# Mutating a minibinder against a TerB family protein

The target was a TerB family tellurite resistance protein from Bacteroidota.

Target sequence: MILTPPSVIDVNPYTADEALAVARLIWTLINADHQLSVNESQYFQQSLGYLGVSAVAFDAYLNEEEEKAYEKVRRMASSKRSHCATLLRLAYQSDQLVNRIALKTLNDMLTKAELFRSDTLHPKRHDEGLII

Starting minibinder: QKEEETRNLITFFFLRAIQRARKNGSDDLLEALRELFREFQDGGDPDDIKKLLNYLKKHFSSPAFDPVRPFFKKILDLLKQ

The two are predicted to dock like this:
């Protein structure tokens, strides 16, 4: 069963520029381990559809520095930032295998984008390493 | 649909190939990939897309092509479906 991005929130809350930034971060996360994953590719394409971002527009956005996406996300309202964090966690979960590189990338990304949970992570929460 | 899922996978691997070509400084390959990607997004004939991908594979030397080879293989396999 393939997880879909809108399972938590049905309505796309983002402006066009915000949607591109969110898609850019999802892209970075699903490519973190350099593996060719069918599940991650399906999640990404479903995310583009949900976000209203065409693949051609996204390719053009990839020419920009990644920091542009982080700056946009940091400026978003709290509810949009919480929604973005949920989409990133779902992207991580789209690969059913535990992946330390992807987990580290998720945690670094959440920190850099200032997406809420700013306290120390993994103070002996779980052996699996998945952040809940 | 299965056909839509296949097109989504092809789109994903095109994007990855394009970004790999961009990182390796292969500007000619990058331009060619972007032109072909746009044609695919515009509904180009899968047989024509496959022919052009095979041409690019033969046209570029191994050092220039090797970084994108895994993605080309995936795209070509998907286009046979």
């Amino acid at each position: 069963m393939i997880l879909t991005p809108p399972s938590v929130i049905d309505v796309n809350p983002y402006t066009a520029d915000e949607a591109l930034a969110v898609a850019r971060l999802i892209w970075t996360l699903i490519n973190a381990d350099h593996q060719l994953s069918v599940n991650e590719s399906q999640y990404f394409q479903q995310s583009l559809g949900y976000l209203g971002v065409s693949a051609v527009a996204f390719d053009a956005y990839l020419n920009e520095e990644e920091e542009k996406a982080y700056e946009k996300v940091r400026r978003m309202a709290s509810s949009k930032r919480s929604h973005c964090a949920t989409l990133l966690r779902l992207a991580y979960q789209s690969d059913q295998l535990v992946n330390r590189i992807a987990l580290k990338t998720l945690n670094d990304m959440l920190t850099k984008a200032e997406l809420f949970r700013s306290d120390t992570l993994h103070p002996k929460r779980h052996d699996e390493g998945l952040i809940i | 649909q299965k056909e839509e899922e296949t097109r989504n996978l092809i789109t994903f691997f095109f994007l990855r190939a394009i970004q790999r070509a961009r990182k390796n400084g292969s500007d000619d390959l990058l331009e060619a990939l972007r032109e072909l990607f746009r044609e695919f997004q515009d509904g180009g004939d899968p047989d024509d897309i496959k022919k052009l991908l095979n041409y690019l594979k033969k046209h570029f030397s191994s050092p220039a092509f090797d970084p994108v080879r895994p993605f080309f293989k995936k795209i070509l396999d998907l286009l046979k479906q």

All structures and outcomes described here are a structural model's predictions, plausible but never checked by measurement.

## Arg16 to Gln, Gln41 to Ser

In the starting binder, the first parent, Arg16 lay against the target's Trp27 and hydrogen-bonded to its Asn31 and Gln35 backbone. Binder Gln41 touched target Val56. On this prediction, the two mutations would weaken binding. The candidate could not be placed reliably and was dropped. Both side chains became shorter, but either could have been responsible.

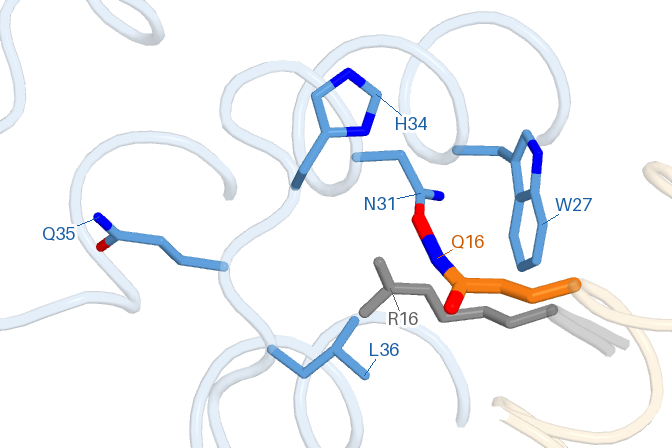
Arg16 to Gln near target Trp27, Asn31 and Gln35, with old side chains gray, new ones orange and target residues blue. Dashes in these pictures mark polar contacts in a single prediction; the description keeps to bonds found in a majority of the models.

## Leu9 to Asn, Arg16 to Trp, Arg38 to Phe

Besides replacing Arg16, this candidate changed Leu9, which grazed the target's Val38, Ser41 and Gln42, and Arg38, which grazed its Val56. With these mutations, recognition was expected to deteriorate sharply. No dependable complex emerged, and the parent stayed. A rigid indole may have been too bulky beside target Trp27, though nothing isolated that effect.

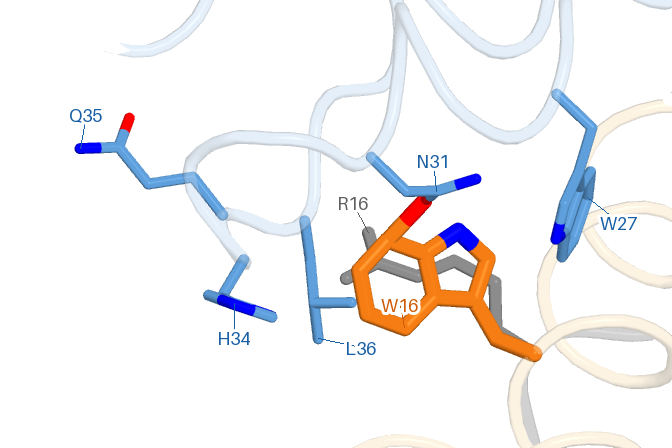
Arg16 to Trp beside target Trp27, Asn31 and Gln35.

## Phe12 to Ile, Leu15 to Val

On the binder's first helix, Phe12 nestled among target Trp27, Ile30, Ser41 and Phe44, while Leu15 met target Trp27 and Asp59. Predicted binding seemed far weaker than the parent's. The discarded candidate had no clear placement. Two smaller, β-branched hydrocarbons probably left gaps without offering hydrogen bonds in return.

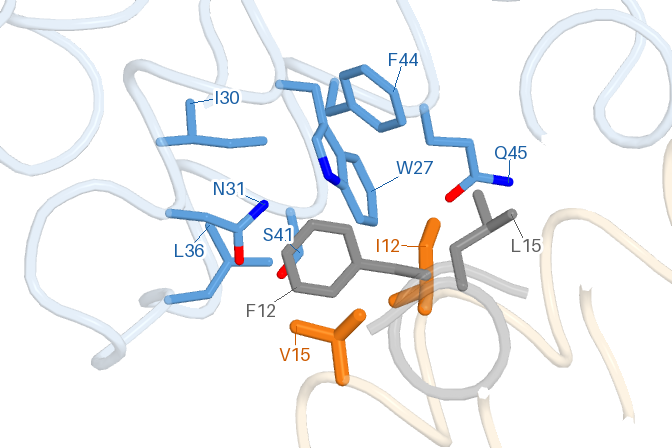
Phe12 to Ile and Leu15 to Val, with target Trp27, Ile30 and Phe44.

## Gln1 to Met, Leu9 to Tyr, Phe12 to Asn

Binder Gln1 had no lasting contact, Leu9 sat at the interface's edge, and Phe12 lay against the target's Trp27 and Phe44. Relative to the parent, modelled affinity was about unchanged, so the mutations were not kept.

The contacts did change. Asn12 hydrogen-bonded to target Ser41 and Gln45, Tyr9 bonded to the target's Leu36 backbone, and Met1 reached its Val38. Polar contacts may have repaid the lost ring, suggesting that position 12 need not be hydrophobic.

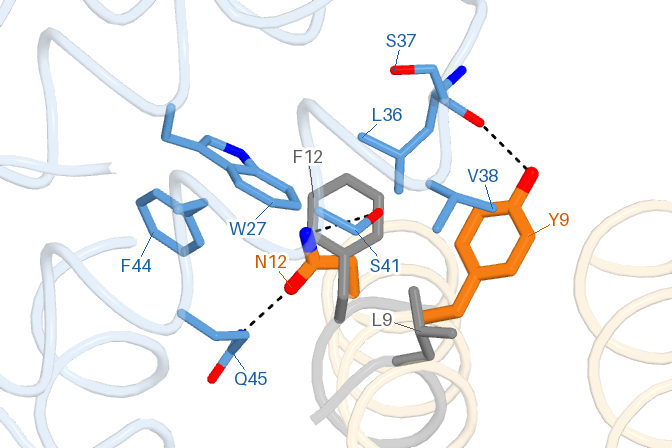
Phe12 to Asn and Leu9 to Tyr, with target Leu36, Ser41 and Gln45.

## Phe12 to His, Arg16 to Gln

These binder residues sat a helical turn apart, and both leaned on target Trp27. On this prediction, changing them would make binding much weaker. The model found no convincing arrangement, and the parent stood. Histidine's ring may have lacked both phenylalanine's hydrophobic fit and asparagine's bonding geometry, but Gln16 was also suspect.

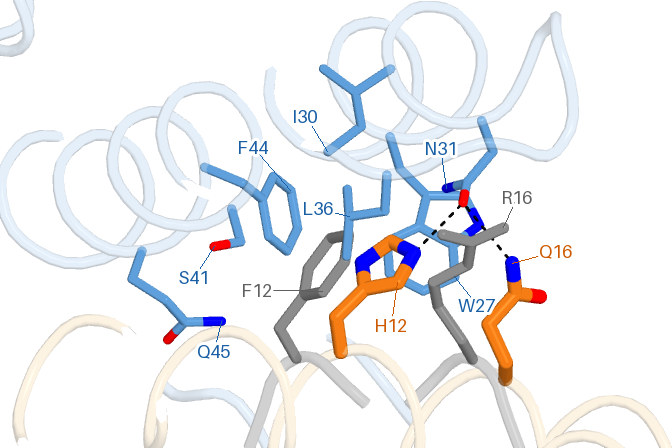
Phe12 to His and Arg16 to Gln around target Trp27, Asn31 and Ser41.

## Asn8 to Ser, Thr11 to His

Binder Asn8 rested on target Gln45, and Thr11 brushed that residue and target Ala55. Recognition was predicted to suffer badly. The candidate had no trustworthy pose and was set aside. Serine may have fallen short, or histidine crowded the helix, but such light contacts hardly explained the loss.

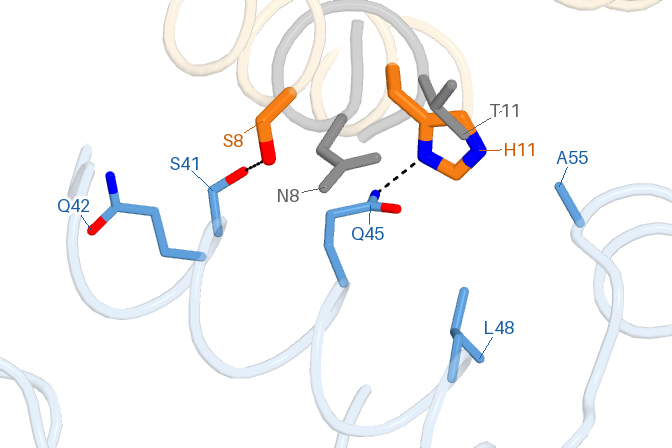
Asn8 to Ser and Thr11 to His near target Gln45 and Ala55.

## Asn8 to Glu, Arg38 to Phe

Binder Asn8 met the target's Gln45, while Arg38, on the second helix, skimmed its Val56. Computed binding strength fell far below the parent's. The complex was uncertain, and neither mutation was retained. Together they made the binder more negative, possibly a disadvantage near the target's acidic Asp59.

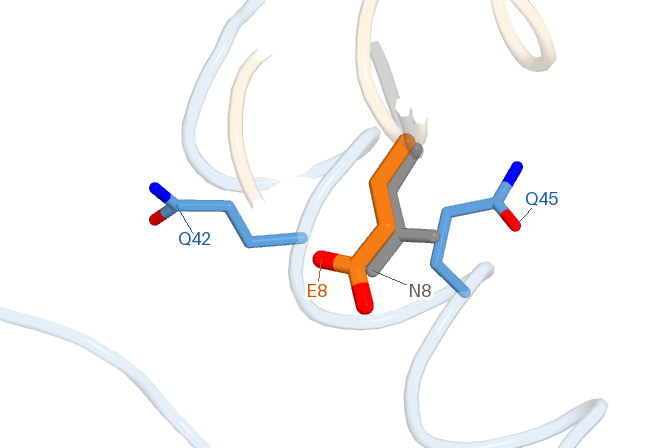
Asn8 to Glu beside target Gln42 and Gln45.

## Phe12 to Tyr, Phe13 to Trp, Leu15 to Pro

Binder Phe12 and Leu15 shared target Trp27, and Phe13 touched target Leu36. Against the parent, which was kept, predicted affinity was greatly lowered. No reliable pose remained. Proline lacks the amide hydrogen a helix needs and probably distorted this one, while the enlarged rings may have added crowding.

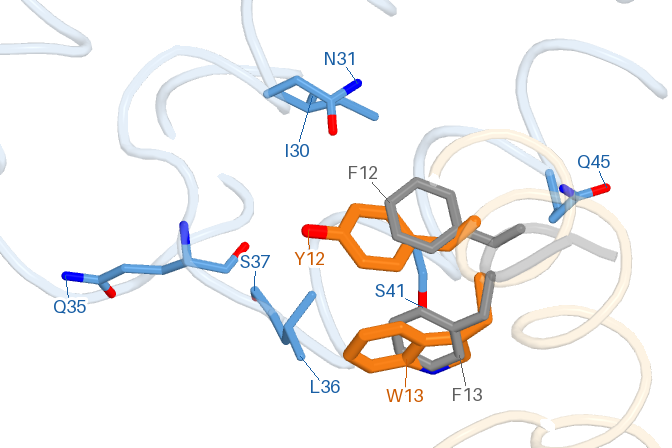
Phe12 to Tyr and Phe13 to Trp, overlaid on the parent's pose near target Ile30, Leu36 and Ser41.

## Glu5 to Val, Arg34 to Ser

Binder Glu5 only skirted target Gln42, whereas Arg34 formed a salt bridge with target Asp59 and a hydrogen bond with target Asn63. The model indicated that these mutations would weaken binding greatly. It could not position the candidate, which was rejected. Losing the salt bridge was the likelier cause, since serine has neither arginine's charge nor its reach.

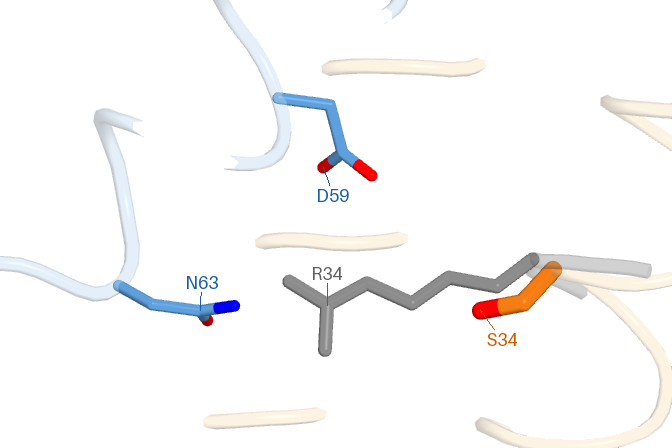
Arg34 to Ser opposite target Asp59 and Asn63.

## Phe12 to Tyr, Leu15 to Asp

Binder Phe12 occupied the patch around target Ile30, and Leu15 lay between the target's Trp27 and Asp59. Recognition was expected to decline steeply. No credible complex formed, so the parent remained. Asp15 would have put a carboxylate beside target Asp59, likely trading hydrophobic contact for repulsion, although Tyr12 may have contributed.

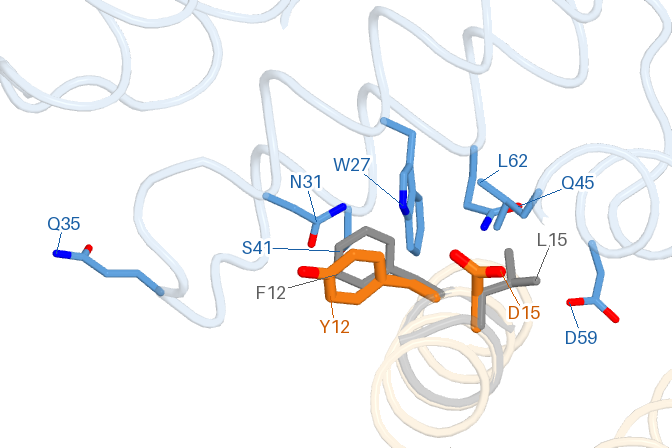
Phe12 to Tyr and Leu15 to Asp, superimposed on the parent's pose near target Trp27 and Asp59.

## Arg16 to Leu, Lys80 to Ser

Binder Arg16 combined contact with target Trp27 and hydrogen bonds to target Asn31 and Gln35. Lys80, on the fourth helix, had no steady partner. Predicted binding seemed stronger than the parent's, and this candidate became the new parent.

Leu16 kept only the Trp27 contact, so arginine's hydrogen bonds were evidently dispensable. Binder Leu15 also reached target Phe58, and Glu5 gained a backbone hydrogen bond involving target Gln42. A compact hydrocarbon probably suited the indole better than the polar or bulkier alternatives, though Ser80 was not tested separately.

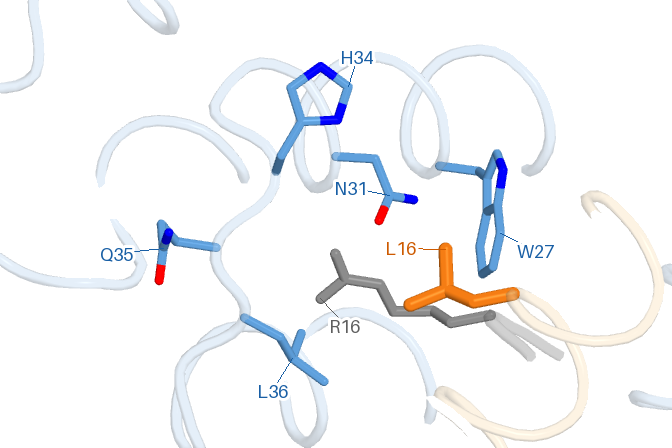
Arg16 to Leu beside target Trp27, Asn31 and Gln35.

## Arg38 to Leu, Lys73 to Glu

In the new parent, Arg38 lay against target Val56, and Lys73 made no persistent contact. Modelled affinity dropped far below that parent's. The candidate lacked a definite pose and went no further. Leucine should suit a valine neighbor, so the loss of positive charge at both positions may have mattered more than packing.

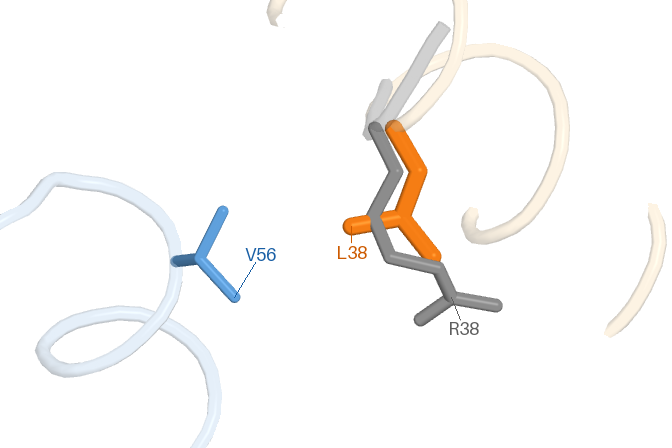
Arg38 to Leu next to target Val56.

## Leu9 to Ser, Phe12 to Trp, Arg34 to Glu

Binder Leu9 now touched target Leu36, Val38 and Ser41. Phe12 contacted target Trp27, Ile30, Asn31, Leu36 and Phe44, and Arg34 still paired with target Asp59. On this prediction, binding would be much weaker. Its placement was doubtful, and the candidate was abandoned. Glu34 presumably turned attraction into repulsion, while Ser9 removed hydrophobic surface and Trp12 may not have fitted.

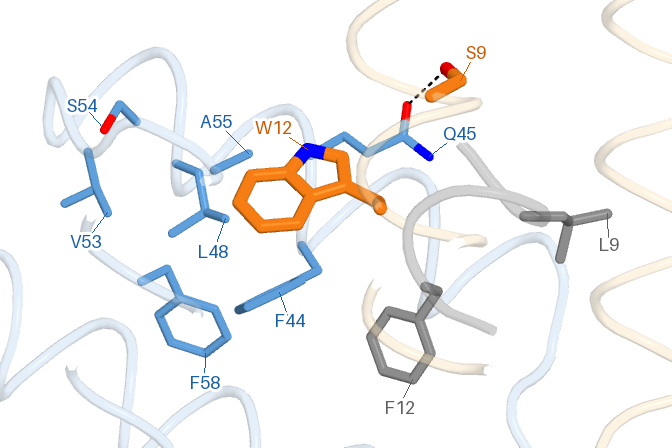
Phe12 to Trp and Leu9 to Ser, with target Phe44, Gln45 and Phe58.

## Asn8 to His, Phe12 to Leu, Leu15 to Glu

Binder Asn8 hydrogen-bonded to target Gln42, Phe12 lay by target Trp27, and Leu15 contacted target Trp27, Phe58 and Asp59. Predicted recognition deteriorated severely. With no secure pose, the candidate did not replace the parent. Like aspartate earlier, Glu15 probably sat poorly between aromatic rings and an acid, though its share of the loss was unknown.

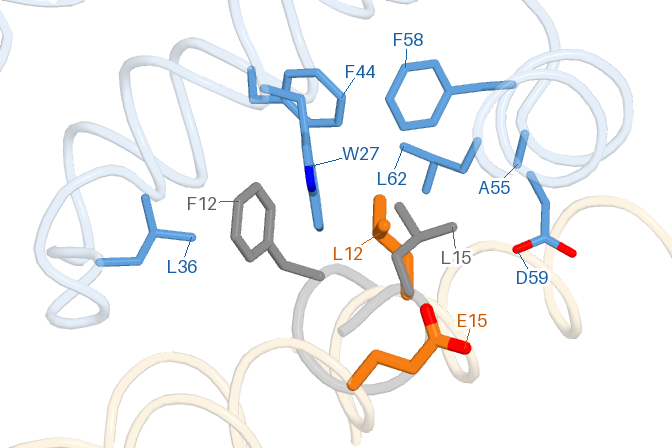
Phe12 to Leu and Leu15 to Glu, with target Trp27, Phe58 and Asp59.

## Phe12 to Thr, Arg38 to Leu

The binder's Phe12 ring filled the space by target Trp27 and Phe44, and Arg38 met target Val56. Computed binding seemed far weaker than for the parent, which was retained.

Thr12 hydrogen-bonded to target Ser41 and Gln45, and Leu38 still touched target Val56. Binder Arg22 gained a salt bridge to target Asp59, but Arg22 and Arg34 lost hydrogen bonds to the target's Leu62 backbone and Asn63, respectively. Binder Leu15 left target Phe58. Leu38, now in two poor candidates, may have unsettled this end of the interface.

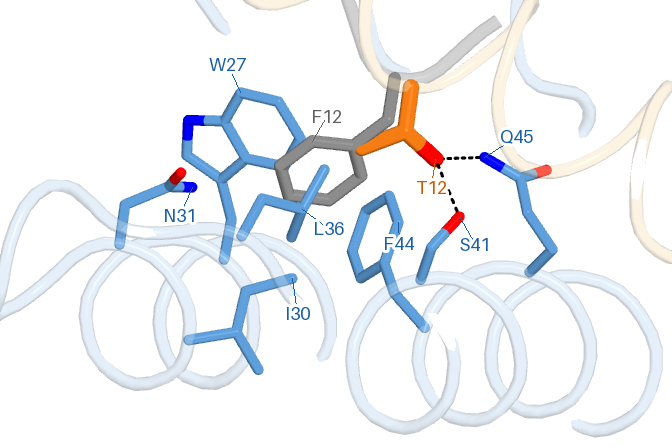
Phe12 to Thr among target Trp27, Ser41 and Gln45.

## Gln1 to Met, Glu31 to Asp

Neither binder residue had a stable contact with the target. Predicted affinity was neither appreciably raised nor lowered, and the parent stayed. The replacements also found no partners, which probably explained the tie despite small contact shifts elsewhere.

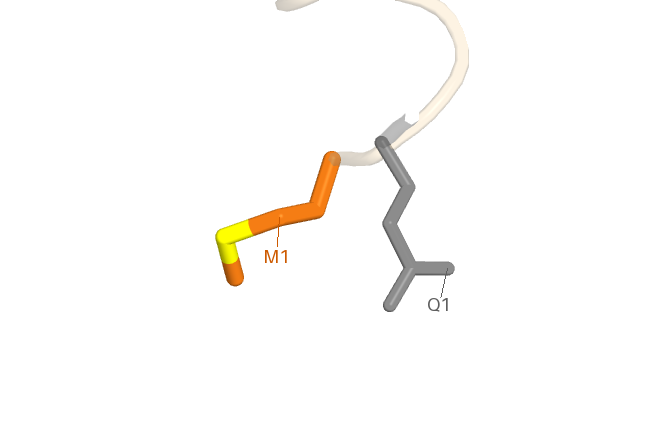
Gln1 to Met, with no target residue close enough to draw.

## Phe12 to Thr, Gln19 to Asp, Pro70 to Glu

Binder Phe12 sat in the patch around target Trp27, Gln19 just reached target Leu62, and Pro70 had no steady contact. On this prediction, the three mutations would make binding much stronger. The candidate became the parent.

Thr12 again hydrogen-bonded to target Ser41 and Gln45. Asp19 touched target Leu62 and bonded to target Trp27, presumably through the indole NH. Glu70 grazed the target's His34 and Gln35, while binder Pro67 and Phe71 settled against its His34 and Leu36. Thr12 had made the same bonds in a much poorer candidate, so the gain probably depended on the combination, perhaps including the retained Arg38.

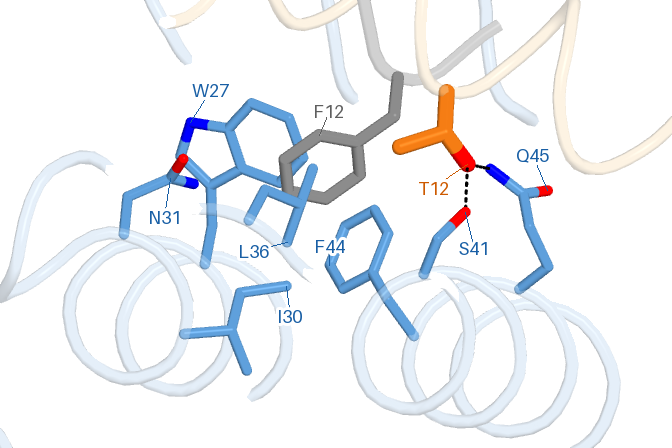
Phe12 to Thr, with target Trp27, Phe44, Ser41 and Gln45.

## Thr12 to Tyr, Arg20 to Lys, Phe71 to Leu

Binder Thr12 bonded to target Ser41 and Gln45, Arg20 bonded to target His34, and Phe71 covered target Leu36 and Ser41. Recognition was expected to worsen greatly, and the parent was kept.

Tyr12 reached target Ile30 and Phe44 and bonded to target Asn31, but gave up threonine's hydrogen bonds. Lys20 only brushed target His34, and binder Pro67 left it. Leu71 lost target Ser41, and binder Lys74 lost its bond to the target's Leu36 backbone. Added aromatic contact apparently could not offset a looser grip on this loop.

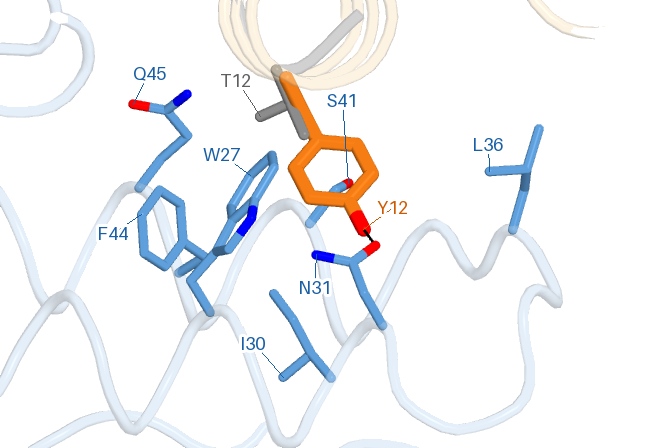
Thr12 to Tyr among target Asn31, Ser41, Phe44 and Gln45.

## Leu9 to Tyr, Glu35 to Asp, Gln41 to Asp

Binder Leu9 touched target Val38, Glu35 had no regular partner, and Gln41 skimmed target Ala55 and Val56. Predicted binding seemed far weaker than the parent's, so these mutations were dropped.

Tyr9 added target Ser41, Asp41 met target Val56, and Asp35 remained unengaged. However, binder Asp19 lost its bond to target Trp27, and Pro67 and Phe71 lost their loop contacts. Tyr9 had appeared in a tie earlier, so the two aspartates, poor helix formers, may have contributed, but the cause was unresolved.

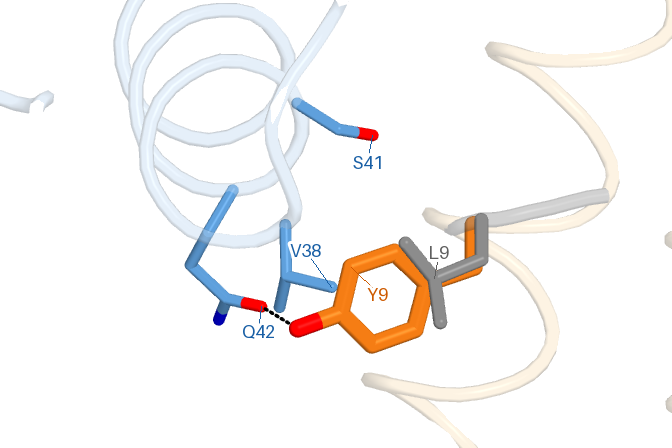
Leu9 to Tyr near target Val38, Ser41 and Gln42.

## What the predictions favor

The best design carried Phe12 to Thr, Arg16 to Leu, Gln19 to Asp, Pro70 to Glu and Lys80 to Ser. Its interface was confidently modelled, and its predicted binding far exceeded the starting binder's.

Final minibinder: QKEEETRNLITTFFLLAIDRARKNGSDDLLEALRELFREFQDGGDPDDIKKLLNYLKKHFSSPAFDPVREFFKKILDLLSQ

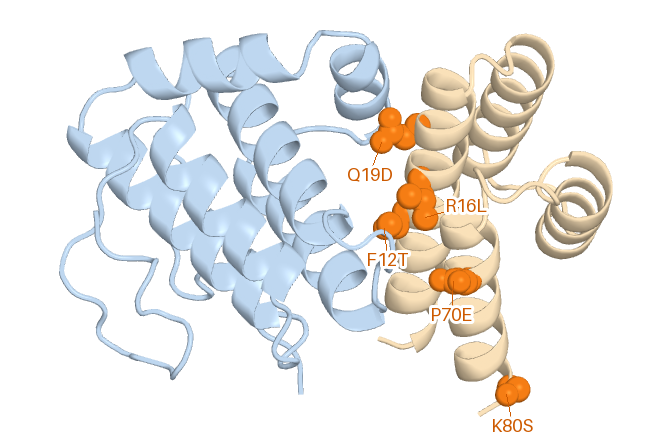
The final complex, with the target pale blue, the binder pale orange and side chains changed from the start as orange spheres.

The predictions favored a first helix built around target Trp27, with leucines at binder positions 15 and 16 and a hydrogen-bond acceptor, Asp19, alongside. At position 12, a small polar side chain could replace phenylalanine by bonding to target Ser41 and Gln45, given suitable residues elsewhere. Binder Arg22 and Arg34 supplied positive charge for target Asp59, while Arg20, Pro67, Phe71 and Lys74 held the target's His34 to Leu36 loop.

The predictions disfavored acids or proline at binder position 15, a bulky ring at 16, rings other than phenylalanine at 12, and replacing Arg34 or Arg38. Because every candidate combined mutations, each of these preferences remained an inference.